Q: The target is a DUF732 domain-containing protein from Mycobacteriaceae: MAGFALGSAATAHAQTDDERFVNAVDTLGIETAATAEELPAVGHHVCDMLTAGLVGNPNPVPAVRGVVTTLAGNGMSKEQAVGLMRASSAVYCPQFARFMGR

The starting antibody Fv, numbered sequentially along each chain, is: VH: EVQLVESGGGLVQPGGSLRLSCAASGFSDMFISYHWVRQAPGKGLEWVASIFTPSSSTYYADSVKGRFTISADTSKNTAYLQMNSLRAEDTAVYYCARNNNMSAPGVRTDYWGQGTLVTVSS VL: DIQMTQSPSSLSASVGDRVTITCRASQSTGYRLAWYQQKPGKAPKLLIYSASKLASGVPSRFSGSRSGTDFTLTISSLQPEDFATYYCQQKYRSPSTFGQGTKVEIK

The two are predicted to dock like this:
Amino acid sequence: MAGFALGSAATAHAQTDDERFVNAVDTLGIETAATAEELPAVGHHVCDMLTAGLVGNPNPVPAVRGVVTTLAGNGMSKEQAVGLMRASSAVYCPQFARFMGR
Amino acid sequence: EVQLVESGGGLVQPGGSLRLSCAASGFSDMFISYHWVRQAPGKGLEWVASIFTPSSSTYYADSVKGRFTISADTSKNTAYLQMNSLRAEDTAVYYCARNNNMSAPGVRTDYWGQGTLVTVSS
Amino acid sequence: DIQMTQSPSSLSASVGDRVTITCRASQSTGYRLAWYQQKPGKAPKLLIYSASKLASGVPSRFSGSRSGTDFTLTISSLQPEDFATYYCQQKYRSPSTFGQGTKVEIK
């Protein structure tokens, strides 16, 4: 190991949150006409739905299920809706991410 | 069942302004983008502007930044393009397109209007 | 900006022919590429999204493929109603540029 590592890998990220989100969504098989620039707004909107359902609610299960149902009502499969919710929370609202696996 | 009708086109002098409207009819989906795409006479398609309605995030072609403003009123299912400081090169048919940005395969994701003509001429 | 170079600019073909139209992106767009059909005086119609996925209601004779930054629209057996101009559009980032168009004429 060299004694001096200019720019040693400090916490700088090679990939932005928006890039992480776009890549995650691309694995879900959802039909999308959105540009890569438009997709982050989808993720933020999903986080707004989670916030509305979870904040002040002692039981997260009905709220999480409700978000999945709402997303699936937009035309995607339940599995795709869960994936979108998980990707959105992991990237943009990680305080809710622990509720997604249950 | 979604239908799009553009309006507001016409003849205008350089430096003038026009406001285009794109009225949608049908049920509101949650991940909707509106786009304006223009086509000058005898030319190809050029993307102009987009808005993602839930967040009001907007995007513009460099040729129109600072002069055009896209907006939407989701309660009216209508998108708008405010065009200021118009130039001869803005002469085109302006199409509105509406996309559902997140849907299952096989569900129609995009709808286009029939266009409205904007002519910028002395 | 990502430039989309579409070729050929025009072609003539007979009913039943296999027609191939290409777009090359100046930099990577991933799979975020759409193909449209436009008839004179009409709005564009989406044929292919995500490079290879057939849009709802589009006949199966249309298909799309990707190899790196090269994209291809294929019409496996040209029909009289396919007489139109075809455009690709990259949907990766602003400006969301179109190719120059390919006019398909039927003999």

A: All structures and binding effects discussed here are computed, not measured.

Q: Does the heavy-chain mutation HC M102L improve predicted binding over the starting template?

A: No, predicted binding is on a par. In CDR-H3, methionine rests against the target's I30, V42 and L84, while its backbone hydrogen-bonds to target N74. Leucine keeps all of this except the L84 contact. It seems an adequate hydrophobic substitute with nothing extra to offer, so the template keeps methionine.

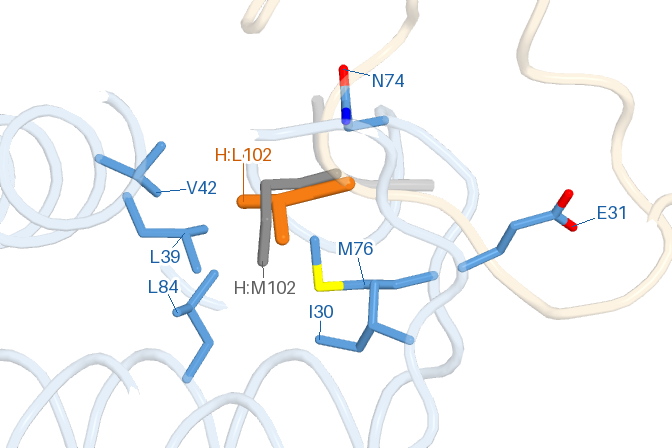
HC M102L, with the old side chain in gray, the new one in orange, and target residues including I30, V42 and L84 in blue. Only one of the repeated predictions is pictured each time, with dashes for its possible hydrogen bonds; the text goes by what most predictions agree on, which may be fewer bonds.

Q: In what direction, if any, would HC N100P move binding?

A: It is predicted to stay put. This CDR-H3 asparagine hydrogen-bonds to target N74, whereas proline has no polar side chain and only grazes target A33. New contacts elsewhere, including HC M102 against target M76, may offset the lost bond. The template is unchanged.

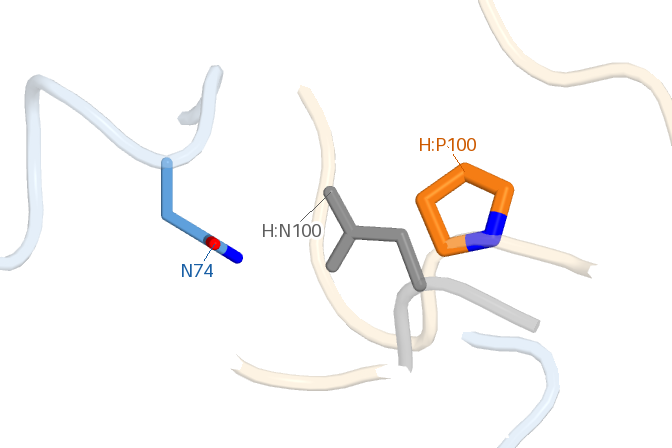
HC N100P beside target N74.

Q: Would I regret ordering HC F31K + HC P54A + LC R32I, which also alters the light chain?

A: Probably; predicted binding gets far worse. In the template, HC F31 lies against target V42, H45 and L71, HC P54 meets that same histidine, and LC R32 forms a salt bridge with target D26. The variant cannot be placed reliably on the target, so its contacts are unknown. Putting a charge into a largely hydrophobic patch and removing a salt bridge could both hurt, but no single mutation can be blamed. None is kept.

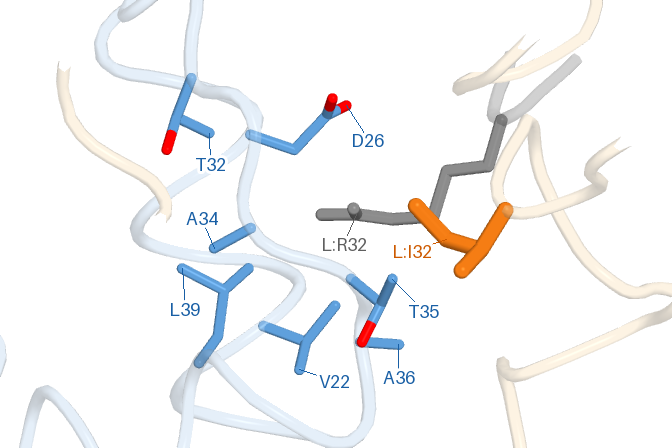
LC R32I with nearby target residues, including D26, T32 and A34.

Q: How does predicted affinity change with HC Y59D?

A: Predicted affinity holds steady. The CDR-H2 tyrosine leans on target E37 and E38. Aspartate gives up that packing and puts a negative charge near E37, which looks unfavorable, so the contacts do not explain why it is tolerated. Tyrosine stays.

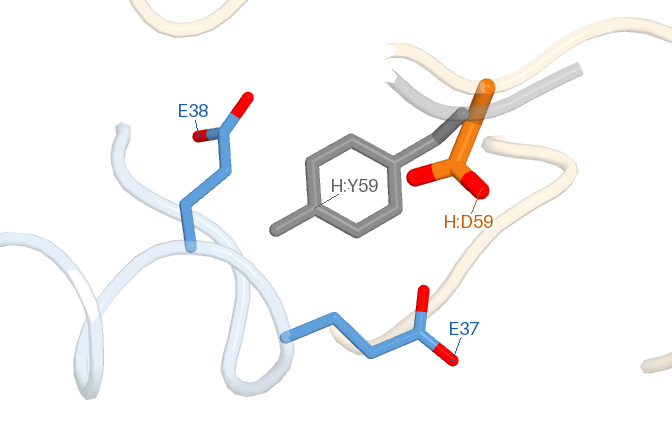
HC Y59D next to target E37 and E38.

Q: Could HC T109S cost the binder some of its grip?

A: No, the modelled grip stays about as before. This CDR-H3 threonine touches target E31. Serine drops a methyl group but retains the hydroxyl, preserving the contact and adding a hydrogen bond to E31. That bond may do little more than replace bonds to water. The template keeps threonine.

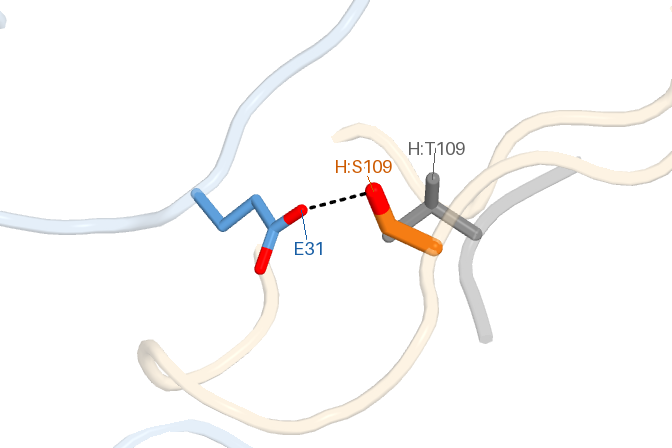
HC T109S alongside target E31.

Q: Is the HC F31Y variant an improvement or a regression over the template?

A: A predicted improvement. The CDR-H1 ring still sits against target V42, H45 and L71, but tyrosine adds a hydrogen bond to H45, and a backbone hydrogen bond to target N74 also appears. The likely advantage is a hydroxyl that engages the histidine without sacrificing aromatic packing. This variant becomes the template.

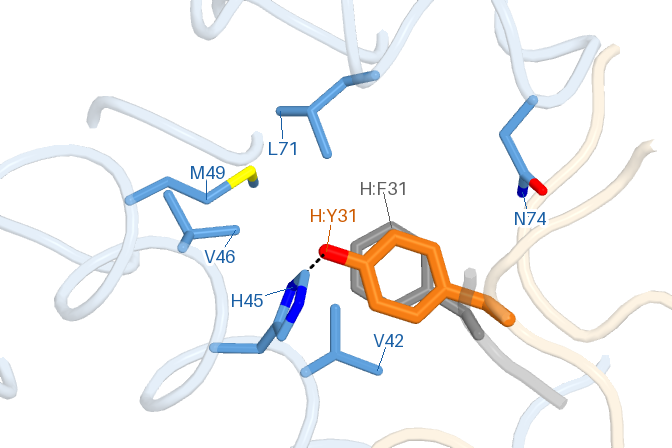
HC F31Y among target residues including V42, H45, L71 and N74.

Q: Compared with that template, does HC M102F bind better?

A: Yes, computed binding improves. Methionine here contacts target I30, T32, V42, M76 and L84. Phenylalanine touches the same residues, although the backbone hydrogen bond to target N74 is lost. Since leucine brings no gain, hydrophobicity alone seems insufficient, and the larger, rigid ring may fill this pocket more snugly. HC M102F is carried forward.

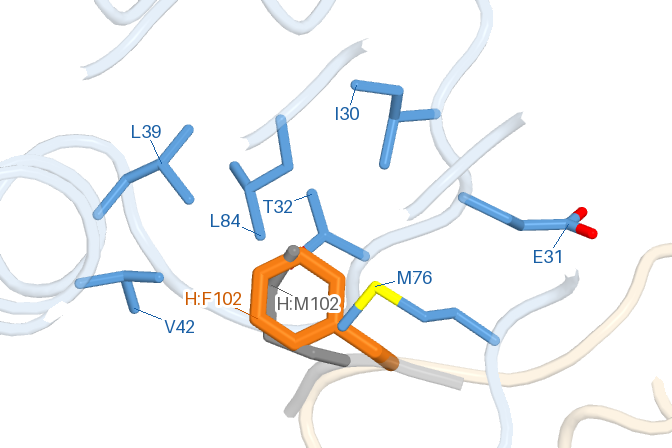
HC M102F with target residues including I30, T32, V42, M76 and L84.

Q: Which way, if at all, would HC N101L shift binding?

A: Neither way, by prediction. The CDR-H3 asparagine hydrogen-bonds to the backbone of target A34. Leucine loses that bond but still rests on A34 and retains the backbone hydrogen bonds to target T32 and A33. This suggests that the main chain does much of the work here. Asparagine remains.

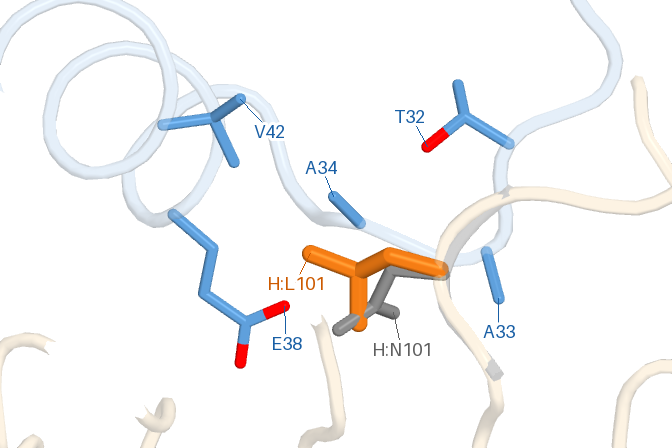
HC N101L near target T32, A33, A34, E38 and V42.

Q: Binding-wise, is HC Y31I an order I'd regret?

A: Probably; modelled binding becomes much worse. Isoleucine still touches target H45 and picks up contacts with target N74, but it loses tyrosine's hydrogen bond to H45 and its packing against target V42 and L71. A short, branched side chain apparently cannot span the surface that either aromatic ring covers. The template keeps tyrosine.

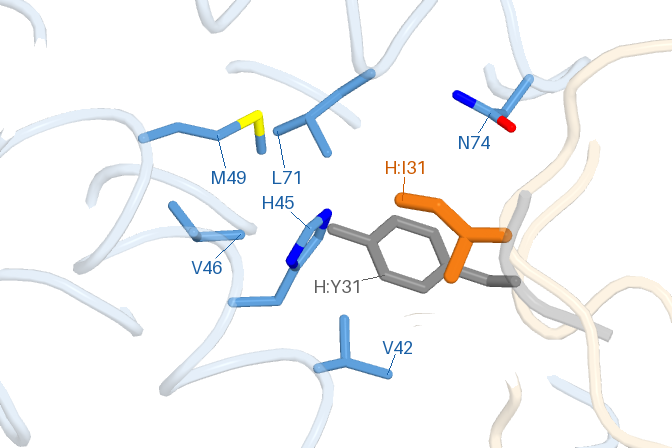
HC Y31I with target residues including V42, H45, L71 and N74.

Q: What happens to predicted affinity with HC P54L?

A: Predicted affinity rises. Proline in CDR-H2 contacts only target H45, while leucine also reaches A41 and V42 on the same helix. Covering more of that nonpolar surface plausibly explains the gain. Nearby, HC N101 trades its hydrogen bond to the target A34 backbone for one to target E38. HC P54L joins the template.

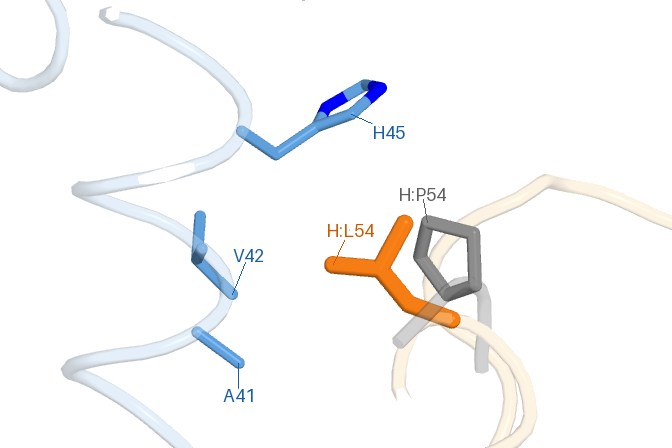
HC P54L beside target A41, V42 and H45.

Q: Might HC S33A loosen the binder's hold?

A: Yes, the hold is expected to loosen. In the template, this CDR-H1 serine hydrogen-bonds to target E38. Alanine lacks the hydroxyl and only brushes target A33 and E38. The missing bond may be the cost, though HC F52 also loses contact with target A41, and HC S103 its backbone bond to target Q80. Serine is retained.

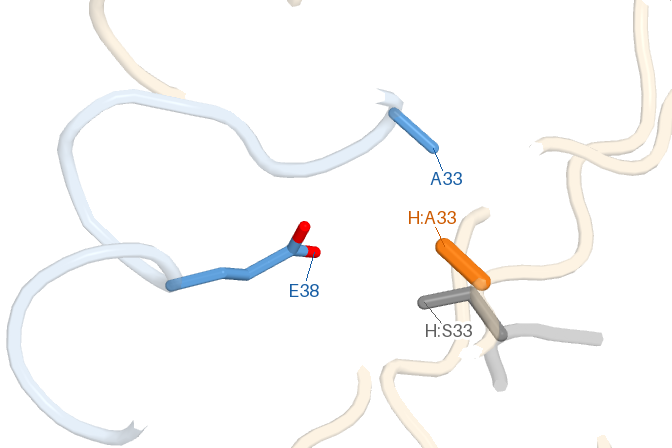
HC S33A near target A33 and E38.

Q: For binding, is HC R108W a step forward or back?

A: A step forward in the predictions. The CDR-H3 arginine makes no lasting contact with the target, whereas tryptophan lies along the target loop at E31, T32 and A33. Its broad ring probably supplies packing that was absent before. HC N100 also gains hydrogen bonds to target N74, while HC S33 and HC N101 lose theirs to target E38, so those bonds appear dispensable in this setting. This is the new template.

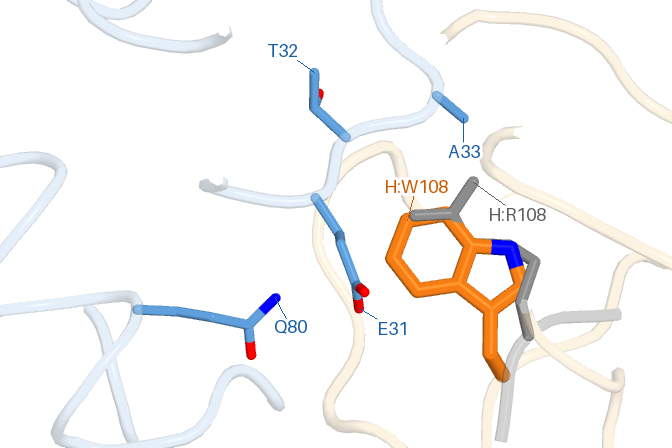
HC R108W with target E31, T32, A33 and Q80.

Q: Does the LC R93K variant improve on the template's binding?

A: No, predicted binding declines. Arginine in CDR-L3 rests against target A36 and E37, and lysine keeps only the E37 contact. Both are positive, so the difference may lie in arginine's longer reach and flat guanidinium group. The hydrogen bond from HC N100 to the target N74 side chain also disappears. Arginine stays.

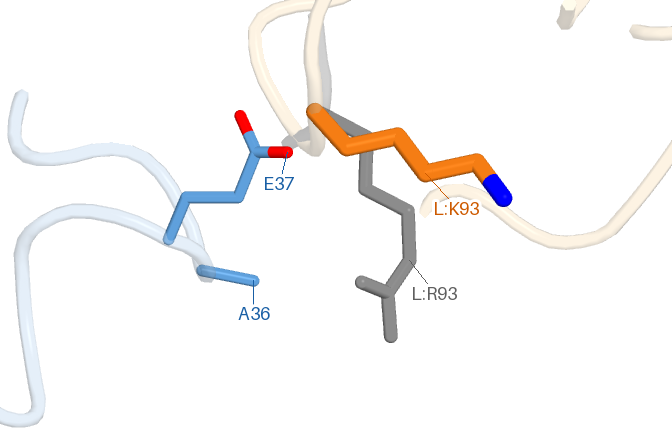
LC R93K next to target A36 and E37.

Q: In what direction, if any, does HC L54E + HC N101M + LC S94Y take binding?

A: Sharply downward, as modelled. Glutamate at HC 54 hydrogen-bonds to target H45 but gives up leucine's contacts with target A41 and V42. Methionine at HC 101 keeps the backbone bonds and shifts some packing from target A33 to E38. Tyrosine at LC 94 keeps the backbone bond to target E37, adds packing against target T35, E37 and E38, and hydrogen-bonds to E38.

Elsewhere, HC N100 loses its bonds to target N74. A charge beside a nonpolar patch could outweigh the added contacts, but the mutations' effects cannot be separated. The template stands.

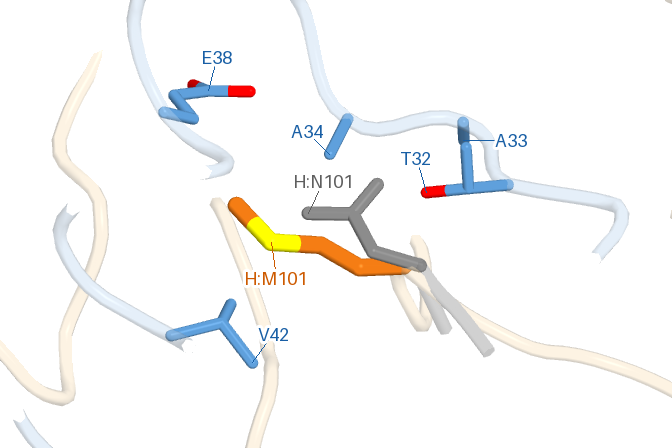
HC N101M near target T32, A33, A34, E38 and V42.

Q: Describe the change in predicted affinity from HC D29Y + LC K53S + LC S96L.

A: Predicted affinity rises. Tyrosine at HC 29 in CDR-H1 settles against target N74, and leucine at LC 96 in CDR-L3 against target T35, where the smaller originals hardly make contact. Serine at LC 53 in CDR-L2 replaces lysine's packing and salt bridge with a hydrogen bond to the same partner, target E31. The added packing may be responsible, but the gain can only be assigned to the set. All three are kept.

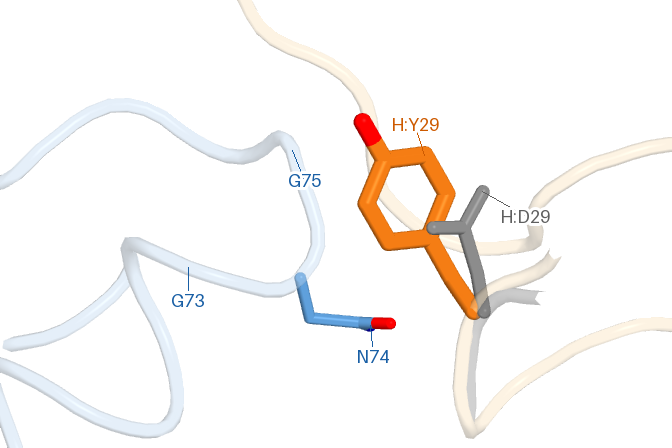
HC D29Y beside target G73, N74 and G75.

Q: Which design comes out best overall?

A: The one carrying HC D29Y + HC F31Y + HC P54L + HC M102F + HC R108W + LC K53S + LC S96L. It is predicted to bind far better than the start, with a confidently modelled interface.

Its sequence is: VH: EVQLVESGGGLVQPGGSLRLSCAASGFSYMYISYHWVRQAPGKGLEWVASIFTLSSSTYYADSVKGRFTISADTSKNTAYLQMNSLRAEDTAVYYCARNNNFSAPGVWTDYWGQGTLVTVSS VL: DIQMTQSPSSLSASVGDRVTITCRASQSTGYRLAWYQQKPGKAPKLLIYSASSLASGVPSRFSGSRSGTDFTLTISSLQPEDFATYYCQQKYRSPLTFGQGTKVEIK

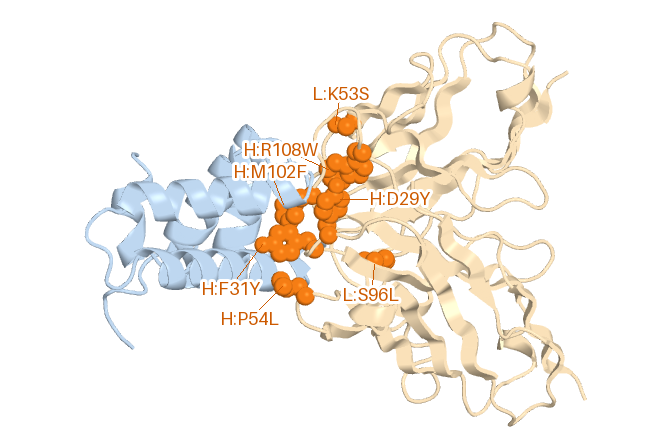
The whole final complex, with the target in pale blue, the binder in pale orange and side chains that differ from the start as orange spheres.

Q: What does this target want from a binder?

A: The predictions favor large side chains matched to its nonpolar surfaces. That means tyrosine at HC 31 to cover target V42 and L71 while bonding to H45, phenylalanine at HC 102 among target I30, V42, M76 and L84, leucine at HC 54 on the helix bearing target A41 and H45, and tryptophan at HC 108 along target E31 to A33.

Around these, they favor keeping serine at HC 33 near target E38 and arginine at LC 93 beside target E37. The best design also retains the salt bridge from LC R32 to target D26 and backbone bonds from CDR-H3 and CDR-L3 to the target's loops. HC Y29, LC S53 and LC L96 are supported only as a group.

The predictions argue against isoleucine at HC 31, alanine at HC 33 and lysine at LC 93. Charged residues at HC 31 or HC 54 are also suspect, though that evidence comes only from combined mutations.